Nanobody variants against a DUF7683 domain-containing protein

The nanobody covered a surface of strands and adjoining loops on a DUF7683 domain-containing protein from Pirellulaceae, where acidic side chains lay among aromatic and other nonpolar ones. All structures and outcomes here were computed predictions, and none was measured in a laboratory.

Target sequence: MKLERLIRGYDKHTEDVVCEYPLECVPLQEMAAIYPTENDPWMYDCYPINDDSERLLRVHNDFPDLEKDTTDFFIECEASFPVD

Starting binder sequence: QVQLVESGGGLVQAGGSLRLSCAVSGRISRIRRMGWFRQAPGKEREFVATIHRSTGRTLYADSVKGRFTISRDTAKNMVFLQMNSLKIEDTALYYCAVSSRASSFFFQDEERAKYWGQGTQVTVSS

Predicted complex (target, then binder):
């Protein structure tokens, strides 16, 4: 199973996905400490970007500039099997 | 919380069609995936189909590919299952489910982060 963690941006009006950014550098343990993850310790659920997570992403150089006026951003997880 | 109301089940002859609907309400801003499961008597509940709420990306169980179509209406927060070419083996209680998880892989495994409807019966007769 391959996990891909990303920031996914949704248009505030249409709720369409408008952008995706891979998350490559932030340790899961640090990100999980920001959110209420006691029932989801591997962060398979979606989590809204907030000031604390944004600060953490900037510290780890893992973060593009985010246009928050028009877009809601979430940390999300995709999962797939290895391709044959 | 999130509430789901299924409709559209019933009795249909083999080869016929039915359309299932599920209205989703409540705290839906974090819902990412929607889909359908079914449970025949004496069997485990099994995955049927899923659709991503925002991207429209779909996945189907092999047993229904080409016969069933999942769709959604984002404005009305509804998910649909068009069932064509129905077989006796499709007889089951059909459940609508939604999840805050984006992955179709995690949606299939019936674990937590899903909300469930009460089900609608589909009975296919010869």
């Amino acid at each position: 199973m391959k996990l891909e963690r990303l920031i996914r941006g949704y248009d505030k009006h249409t709720e369409d996905v408008v952008c995706e950014y891979p998350l490559e550098c932030v340790p899961l343990q640090e990100m999980a400490a920001i959110y209420p993850t006691e029932n989801d310790p591997w962060m398979y659920d979606c989590y809204p970007i907030n000031d604390d997570s944004e600060r953490l992403l900037r510290v780890h150089n893992d973060f593009p500039d985010l246009e928050k006026d028009t877009t809601d951003f979430f940390i999300e997880c995709e999962a797939s099997f290895p391709v044959d | 919380q999130v509430q789901l109301v299924e409709s559209g089940g019933g009795l249909v002859q083999a080869g016929g069609s039915l359309r299932l609907s599920c209205a989703v309400s409540g705290r839906i801003s974090r819902i990412r995936r929607m889909g359908w499961f079914r449970q025949a008597p004496g069997k485990e509940r099994e995955f049927v189909a899923t659709i991503h709420r925002s991207t429209g990306r779909t996945l189907y169980a092999d047993s229904v590919k080409g016969r069933f179509t999942i769709s959604r209406d984002t404005a009305k927060n509804m998910v649909f299952l068009q069932m064509n070419s129905l077989k006796i083996e499709d007889t089951a209680l059909y459940y609508c489910a939604v999840s805050s998880r984006a992955s179709s892989f995690f949606f299939q495994d019936e674990e937590r982060a899903k909300y469930w409807g009460q089900g609608t019966q589909v009975t296919v007769s010869s």

Numbering is sequential along each chain and follows no antibody scheme. At the start, the binder's first recognition loop, CDR1, met target Tyr10, Cys46 and Glu76, while CDR2 lay by target Arg8, Tyr10, Glu15 and Val17. CDR3 reached from the target loop bearing Asp40, Tyr44 and Asp45 to a nonpolar patch of target Met1, Leu3, Ala79 and Phe81. Each variant was made from, and compared with, the best binder up to that point, called the parent sequence.

1. Isoleucine went in place of Arg101, which formed a salt bridge with target Asp40 and lay against Tyr44 and Asp45, and proline in place of Gln108, which had no lasting target contact. The modelled interface deteriorated. The binder could not be placed reliably; either the lost charge pair or proline's constraint on the CDR3 backbone may have been responsible.

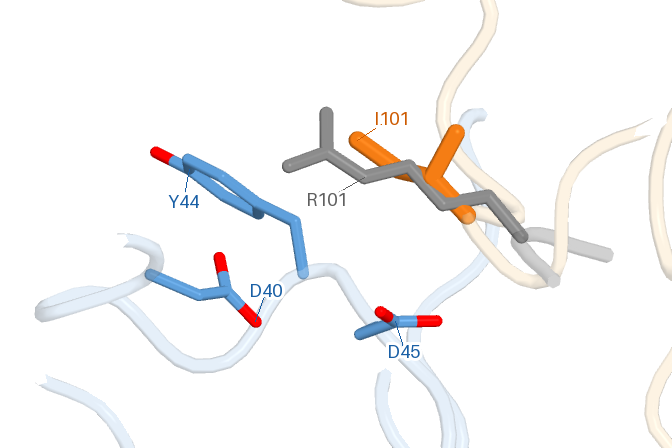
Isoleucine in place of Arg101 near target Asp40, Tyr44 and Asp45, with the old side chain gray, the new one orange and target residues blue. Dashes in these pictures mark polar contacts in a single prediction; the description keeps to bonds found in a majority of the models.

2. This variant had threonine in place of Ser103, which touched target Glu78 and hydrogen-bonded to the Ala79 backbone, and tryptophan in place of Phe105, which rested on target Met1, Ala79 and Phe81. The predicted interface deteriorated, and no dependable binding position emerged. Added bulk at either site may have crowded this part of CDR3.

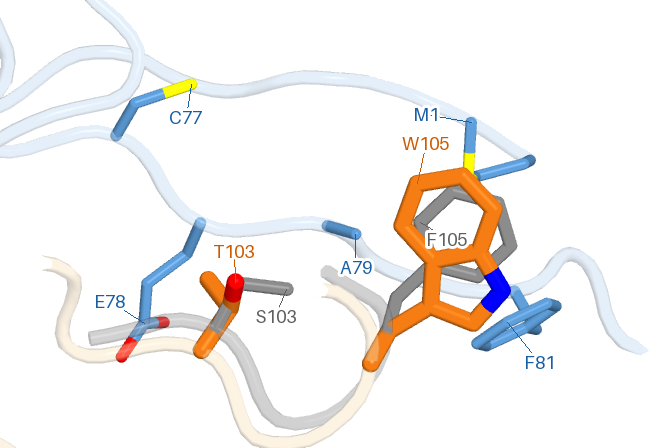
Threonine in place of Ser103 and tryptophan in place of Phe105, with target Met1, Glu78, Ala79 and Phe81.

3. Arginine in place of Ser100, which hydrogen-bonded to target Asp45, came with isoleucine in place of Arg101, the partner of target Asp40, Tyr44 and Asp45. The modelled interface improved, and this became the parent sequence. Arg100 lay against target Asp45, formed a salt bridge with it and shared a backbone-to-backbone hydrogen bond with Cys46. Ile101 kept only the contact with target Tyr44. Elsewhere, binder Arg32 reached target Phe74, and binder Arg112 reached target Tyr44. Moving the positive charge one position plausibly suited this acidic loop, though neither replacement was tested alone.

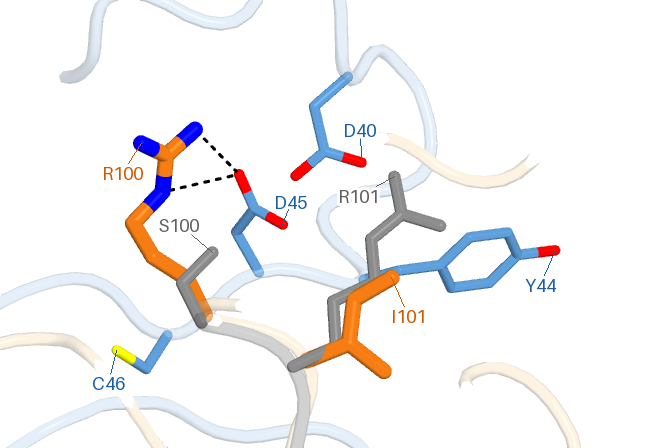
Arginine in place of Ser100 and isoleucine in place of Arg101, with target Asp40, Tyr44, Asp45 and Cys46.

4. Lysine was put in place of Arg100, which engaged target Asp45 and Cys46, and tryptophan in place of Phe105, which covered target Met1, Ala79 and Phe81. Together they made the modelled interface deteriorate. Lys100 kept the packing and backbone bond but lacked the salt bridge, while Trp105 lost target Ala79. Lysine's shorter reach or the larger ring's fit could explain this.

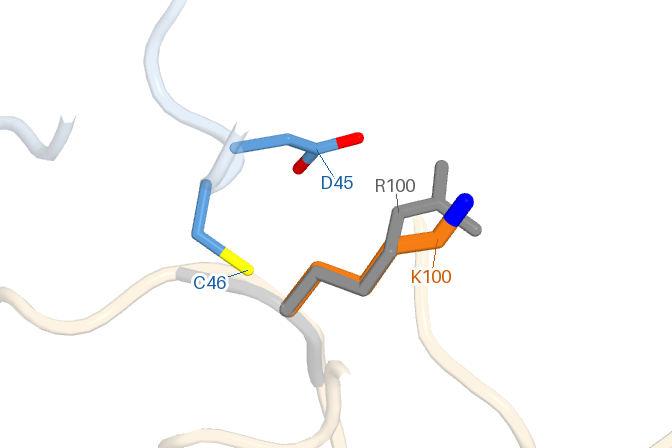
Lysine in place of Arg100, with target Asp45 and Cys46.

5. The replacements were arginine in place of Ile101, which leaned on target Tyr44, and lysine in place of Phe105, on the target's nonpolar patch. The modelled interface deteriorated sharply, leaving the binder's position uncertain. Both put a charge where a hydrophobic contact had been, but arginine at 101 had been accommodated in the starting binder, so it was probably not incompatible in itself.

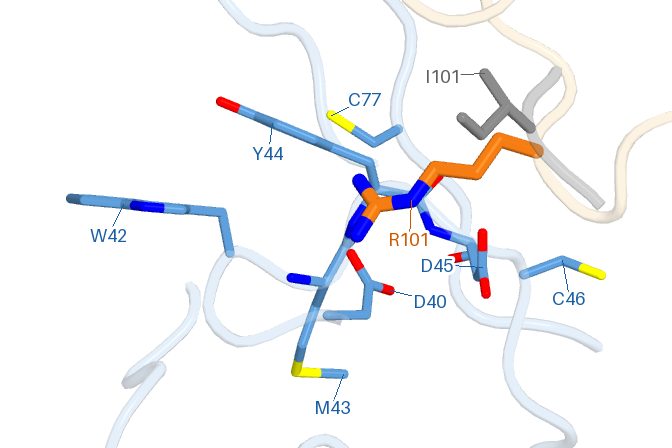
Arginine in place of Ile101, overlaid on the parent's pose near target Asp40, Tyr44 and Asp45.

6. Tryptophan stood in place of Arg30, which hydrogen-bonded to the target Cys46 backbone and touched Cys46 and Tyr47, and methionine in place of Ile101, beside target Tyr44. A large deterioration of the modelled interface followed, with no credible docking. Losing the CDR1 hydrogen bond or isoleucine's compact, branched shape may have contributed.

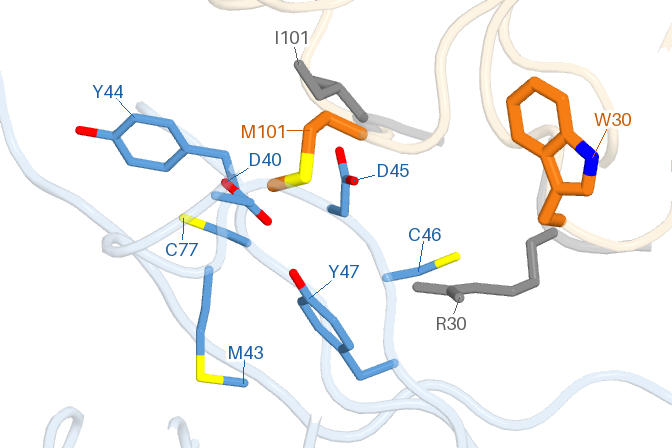
Tryptophan in place of Arg30 and methionine in place of Ile101, overlaid on the parent's pose near target Tyr44, Cys46 and Tyr47.

7. Tryptophan was introduced in place of both Arg100, the partner of target Asp45 and Cys46, and Ile101, the partner of target Tyr44. The modelled interface deteriorated greatly, and the binder found no clear seat. Adjacent bulky rings probably fitted this loop poorly, and neither could supply a salt bridge.

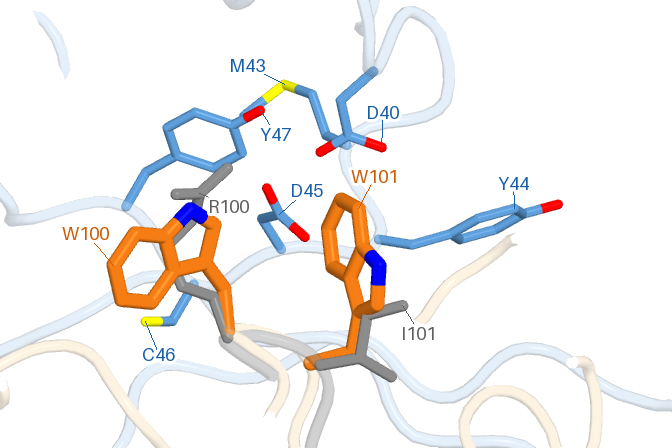
Tryptophan in place of Arg100 and Ile101, overlaid on the parent's pose near target Tyr44, Asp45 and Cys46.

8. The sole replacement was asparagine in place of Arg33, a CDR1 residue with no persistent target contact. The modelled interface deteriorated severely, without a trustworthy arrangement of the chains. Direct contacts did not explain this; the arginine may have supported the binder's loops or contributed general attraction to an acidic target.

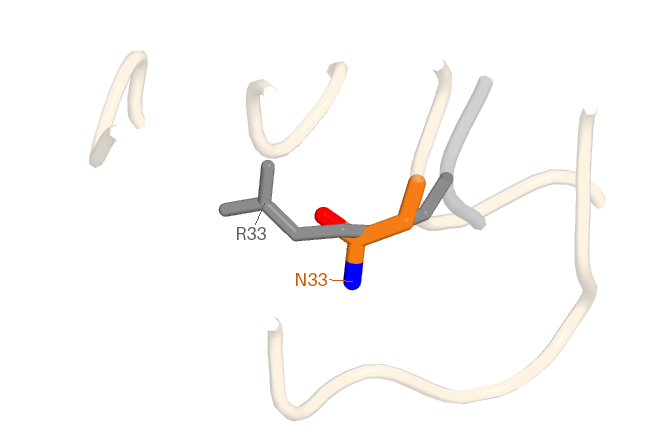
Asparagine in place of Arg33, with no target residue near enough to draw.

9. In CDR2, valine went in place of Arg53, which formed a salt bridge with target Glu15, and lysine in place of Thr55, which touched target Val17. The predicted interface deteriorated markedly and the docking became uncertain. Valine could not pair with the glutamate, and lysine may have been unwelcome near target Val17 and the positively charged Arg8.

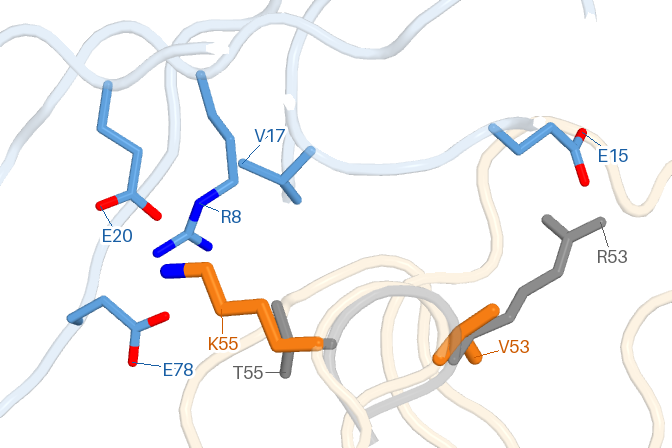
Valine in place of Arg53 and lysine in place of Thr55, overlaid on the parent's pose near target Arg8, Glu15 and Val17.

10. Lysine was tried in place of His52, a CDR2 residue that only grazed target Arg8 and Tyr10. Deterioration of the modelled interface was severe, and no reliable placement remained. A longer, positive side chain may have been repelled by target Arg8, or the histidine ring may have helped shape the loop.

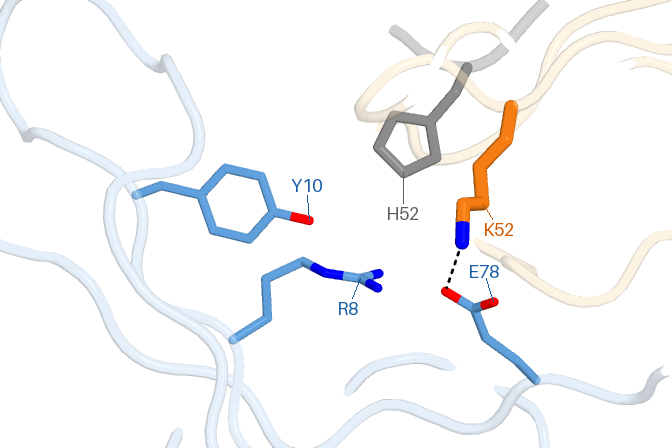
Lysine in place of His52, with target Arg8, Tyr10 and Glu78.

11. This variant carried only leucine in place of Ile101, which rested against target Tyr44. The modelled interface deteriorated steeply, with no well-defined complex. Since the two side chains match in size and are similarly hydrophobic, shape probably mattered: isoleucine branches next to the backbone, which may have steadied CDR3 in this parent sequence.

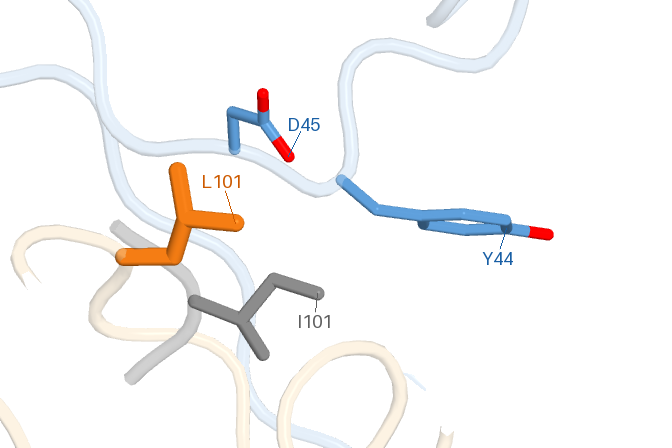
Leucine in place of Ile101, with target Tyr44 and Asp45.

12. Glycine in place of Arg53, the charge partner of target Glu15, was combined with tryptophan in place of Arg112, which touched target Tyr44 from CDR3. The modelled interface deteriorated heavily, and the binder's location was unresolved. Removing positive charges that faced an acidic surface was a plausible cause, as were glycine's flexibility and tryptophan's bulk.

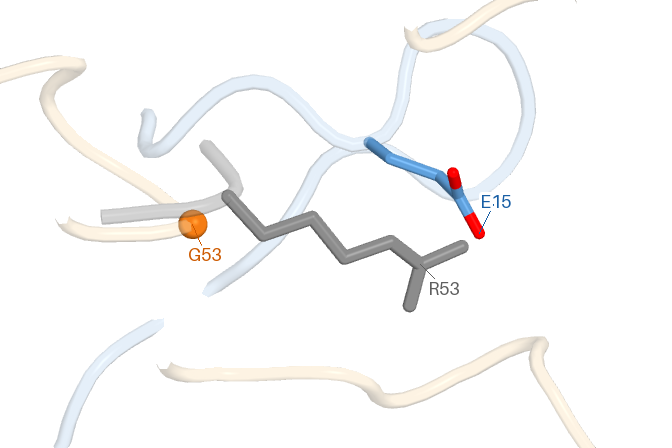
Glycine in place of Arg53, overlaid on the parent's pose near target Glu15.

13. Glycine went in place of Ser103, which lay against target Glu78. The result was a large deterioration of the modelled interface, with no convincing binding position. Besides removing a small contact surface, glycine may have loosened the stretch of CDR3 leading to binder Phe105 and Phe106.

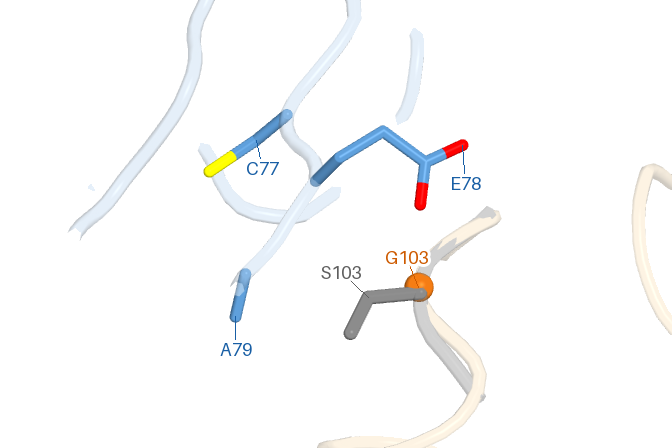
Glycine in place of Ser103, overlaid on the parent's pose near target Cys77, Glu78 and Ala79.

14. Leucine was tried in place of Thr55, the CDR2 residue touching target Val17. The modelled interface improved greatly, and the replacement joined the parent sequence. Leu55 met the same valine and gained no new partner. A larger, wholly nonpolar side chain probably covered it better than threonine, whose hydroxyl is costly to bury.

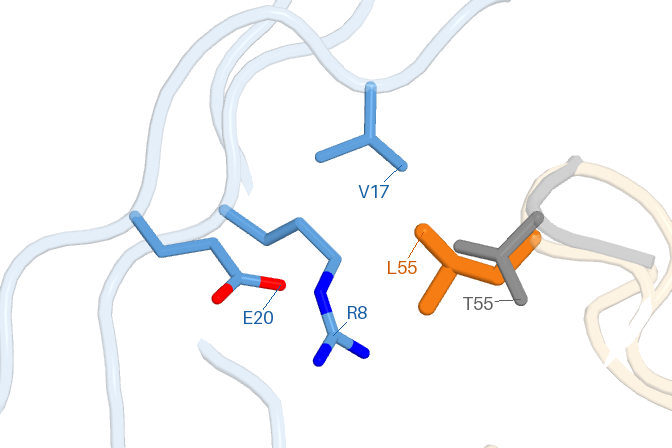
Leucine in place of Thr55, with target Arg8, Val17 and Glu20.

15. Proline stood in place of Ser54, which touched target Tyr10 and hydrogen-bonded to the Glu15 backbone, and tyrosine in place of Phe105, on target Met1, Ala79 and Phe81. The modelled interface deteriorated sharply. Pro54 still met target Tyr10 but lost the hydrogen bond, whereas Tyr105 kept the same partners. That pointed toward proline, which cannot donate a hydrogen bond, although a cost from tyrosine's hydroxyl could not be excluded.

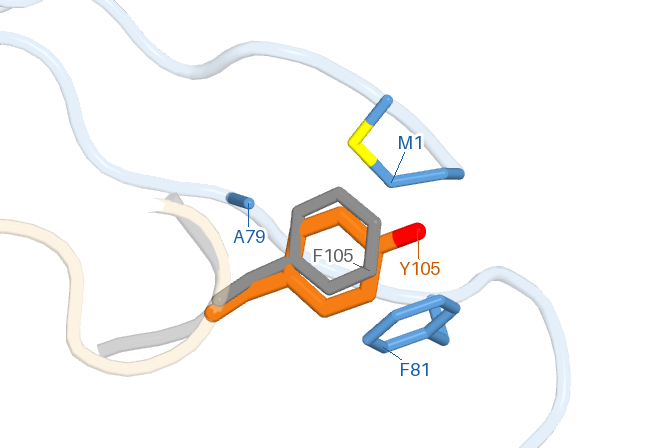
Tyrosine in place of Phe105, with target Met1, Ala79 and Phe81.

16. Threonine in place of Ile28 in CDR1 came with glutamine in place of Asp109 in CDR3; neither old residue consistently touched the target. The modelled interface improved, and both entered the parent sequence. The new residues made no steady contact either, but binder Phe106 regained target Ala79, binder Glu110 met target Tyr44, and binder Arg112 left that tyrosine and hydrogen-bonded to the target Asn39 backbone. The benefit was presumably indirect, perhaps from a resettled CDR3 or the removal of a negative charge.

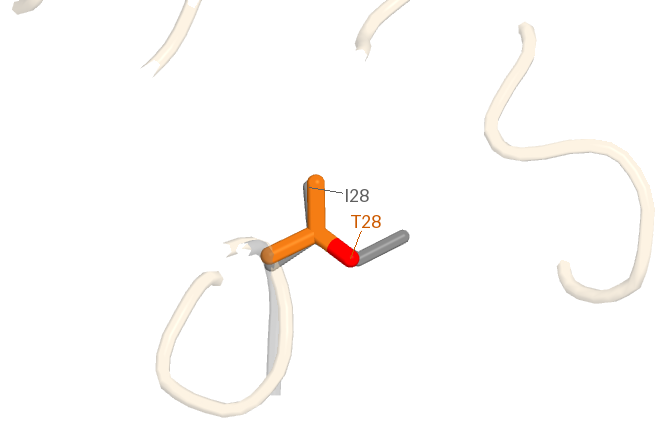
Threonine in place of Ile28, with no target residue near enough to draw.

17. Lysine was put in place of Arg53, paired with target Glu15, and serine in place of Arg100, engaged with target Asp45 and Cys46. The modelled interface deteriorated. Lys53 preserved its salt bridge, while Ser100 offered only a hydrogen bond to target Asp45. The packing, charge pair and backbone bond lost at 100 were therefore the likelier cause.

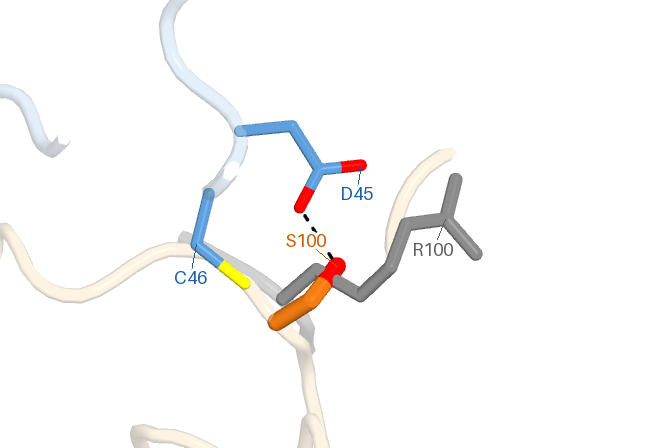
Serine in place of Arg100, with target Asp45 and Cys46.

18. The replacements were serine in place of Ile101, beside target Tyr44, and tyrosine in place of Arg112, which bonded to the target Asn39 backbone and lay against Asp40 in a salt bridge. The predicted interface deteriorated greatly, and no firm placement emerged. Serine offered little nonpolar surface and tyrosine no positive charge, so either may have undermined contact with this target loop.

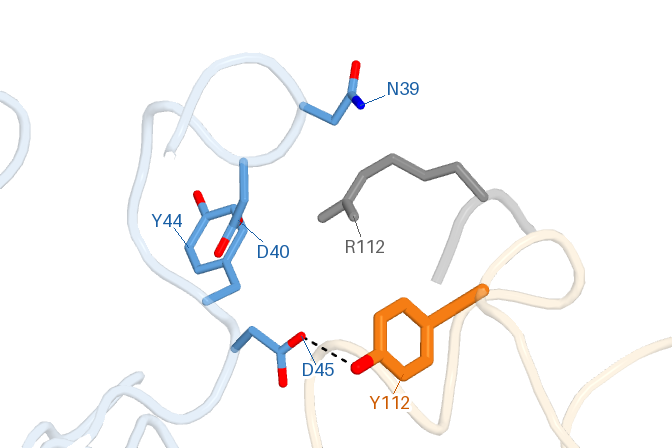
Tyrosine in place of Arg112, with target Asn39, Asp40, Tyr44 and Asp45.

19. Leucine went in place of Arg32, and threonine in place of Ala113. The arginine had hydrogen-bonded to target Tyr10, lain against Tyr10, Cys46 and Phe74, and formed a salt bridge with Glu76; the alanine had just brushed target Asp45. The modelled interface deteriorated severely, leaving the complex ill-defined. Leucine's inability to make arginine's polar contacts was the likelier reason, though it was not tested separately.

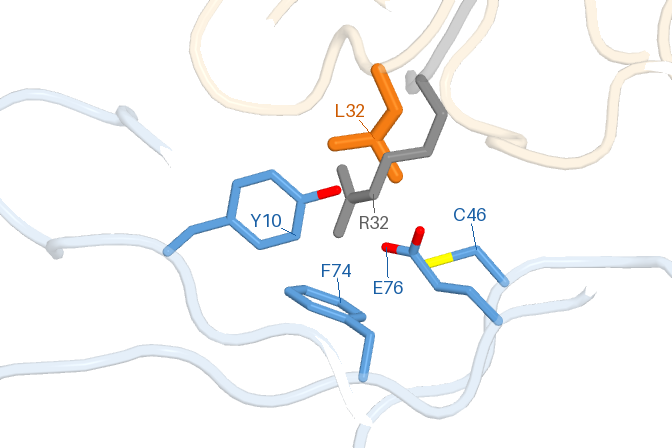
Leucine in place of Arg32, with target Tyr10, Cys46, Phe74 and Glu76.

The best design was variant 16, carrying Thr28, Leu55, Arg100, Ile101 and Gln109. Its interface was predicted with confidence and was greatly improved over the start.

Final binder sequence: QVQLVESGGGLVQAGGSLRLSCAVSGRTSRIRRMGWFRQAPGKEREFVATIHRSLGRTLYADSVKGRFTISRDTAKNMVFLQMNSLKIEDTALYYCAVSRIASSFFFQQEERAKYWGQGTQVTVSS

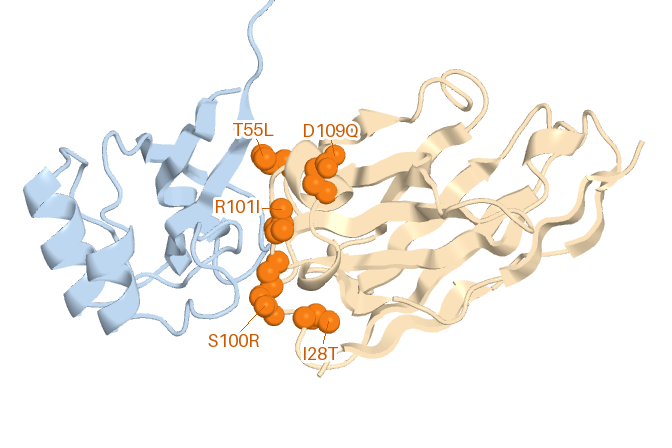
The whole final complex, with the target pale blue, the binder pale orange and side chains that differ from the start as orange spheres.

The predictions favored a binder that met the target's acidic residues with positive side chains: Arg32 at target Glu76, Arg53 at target Glu15, Arg100 at target Asp45 and Arg112 at target Asp40. Lysine kept the salt bridge at 53 but not at 100. Nonpolar contacts called for well-matched shapes, with Leu55 on target Val17, the clearest single gain, Ile101 on target Tyr44, and Phe105 and Phe106 on the patch around target Met1. Binder Arg30 and Ser54 supplied hydrogen bonds to the target backbone, and the small Ser103 fitted against target Glu78. Away from direct contact, binder Thr28 and Gln109 were favored as a pair.

The predictions argued most directly against asparagine at binder position 33, lysine at 52, leucine at 101 and glycine at 103, each tested alone. Proline at 54 or 108, tryptophan in the contact loops and any departure from Phe105 were also disfavored, but only in combination with other replacements. On this modelled surface, neither a conservative replacement nor a lack of direct contact guaranteed that a change would be tolerated.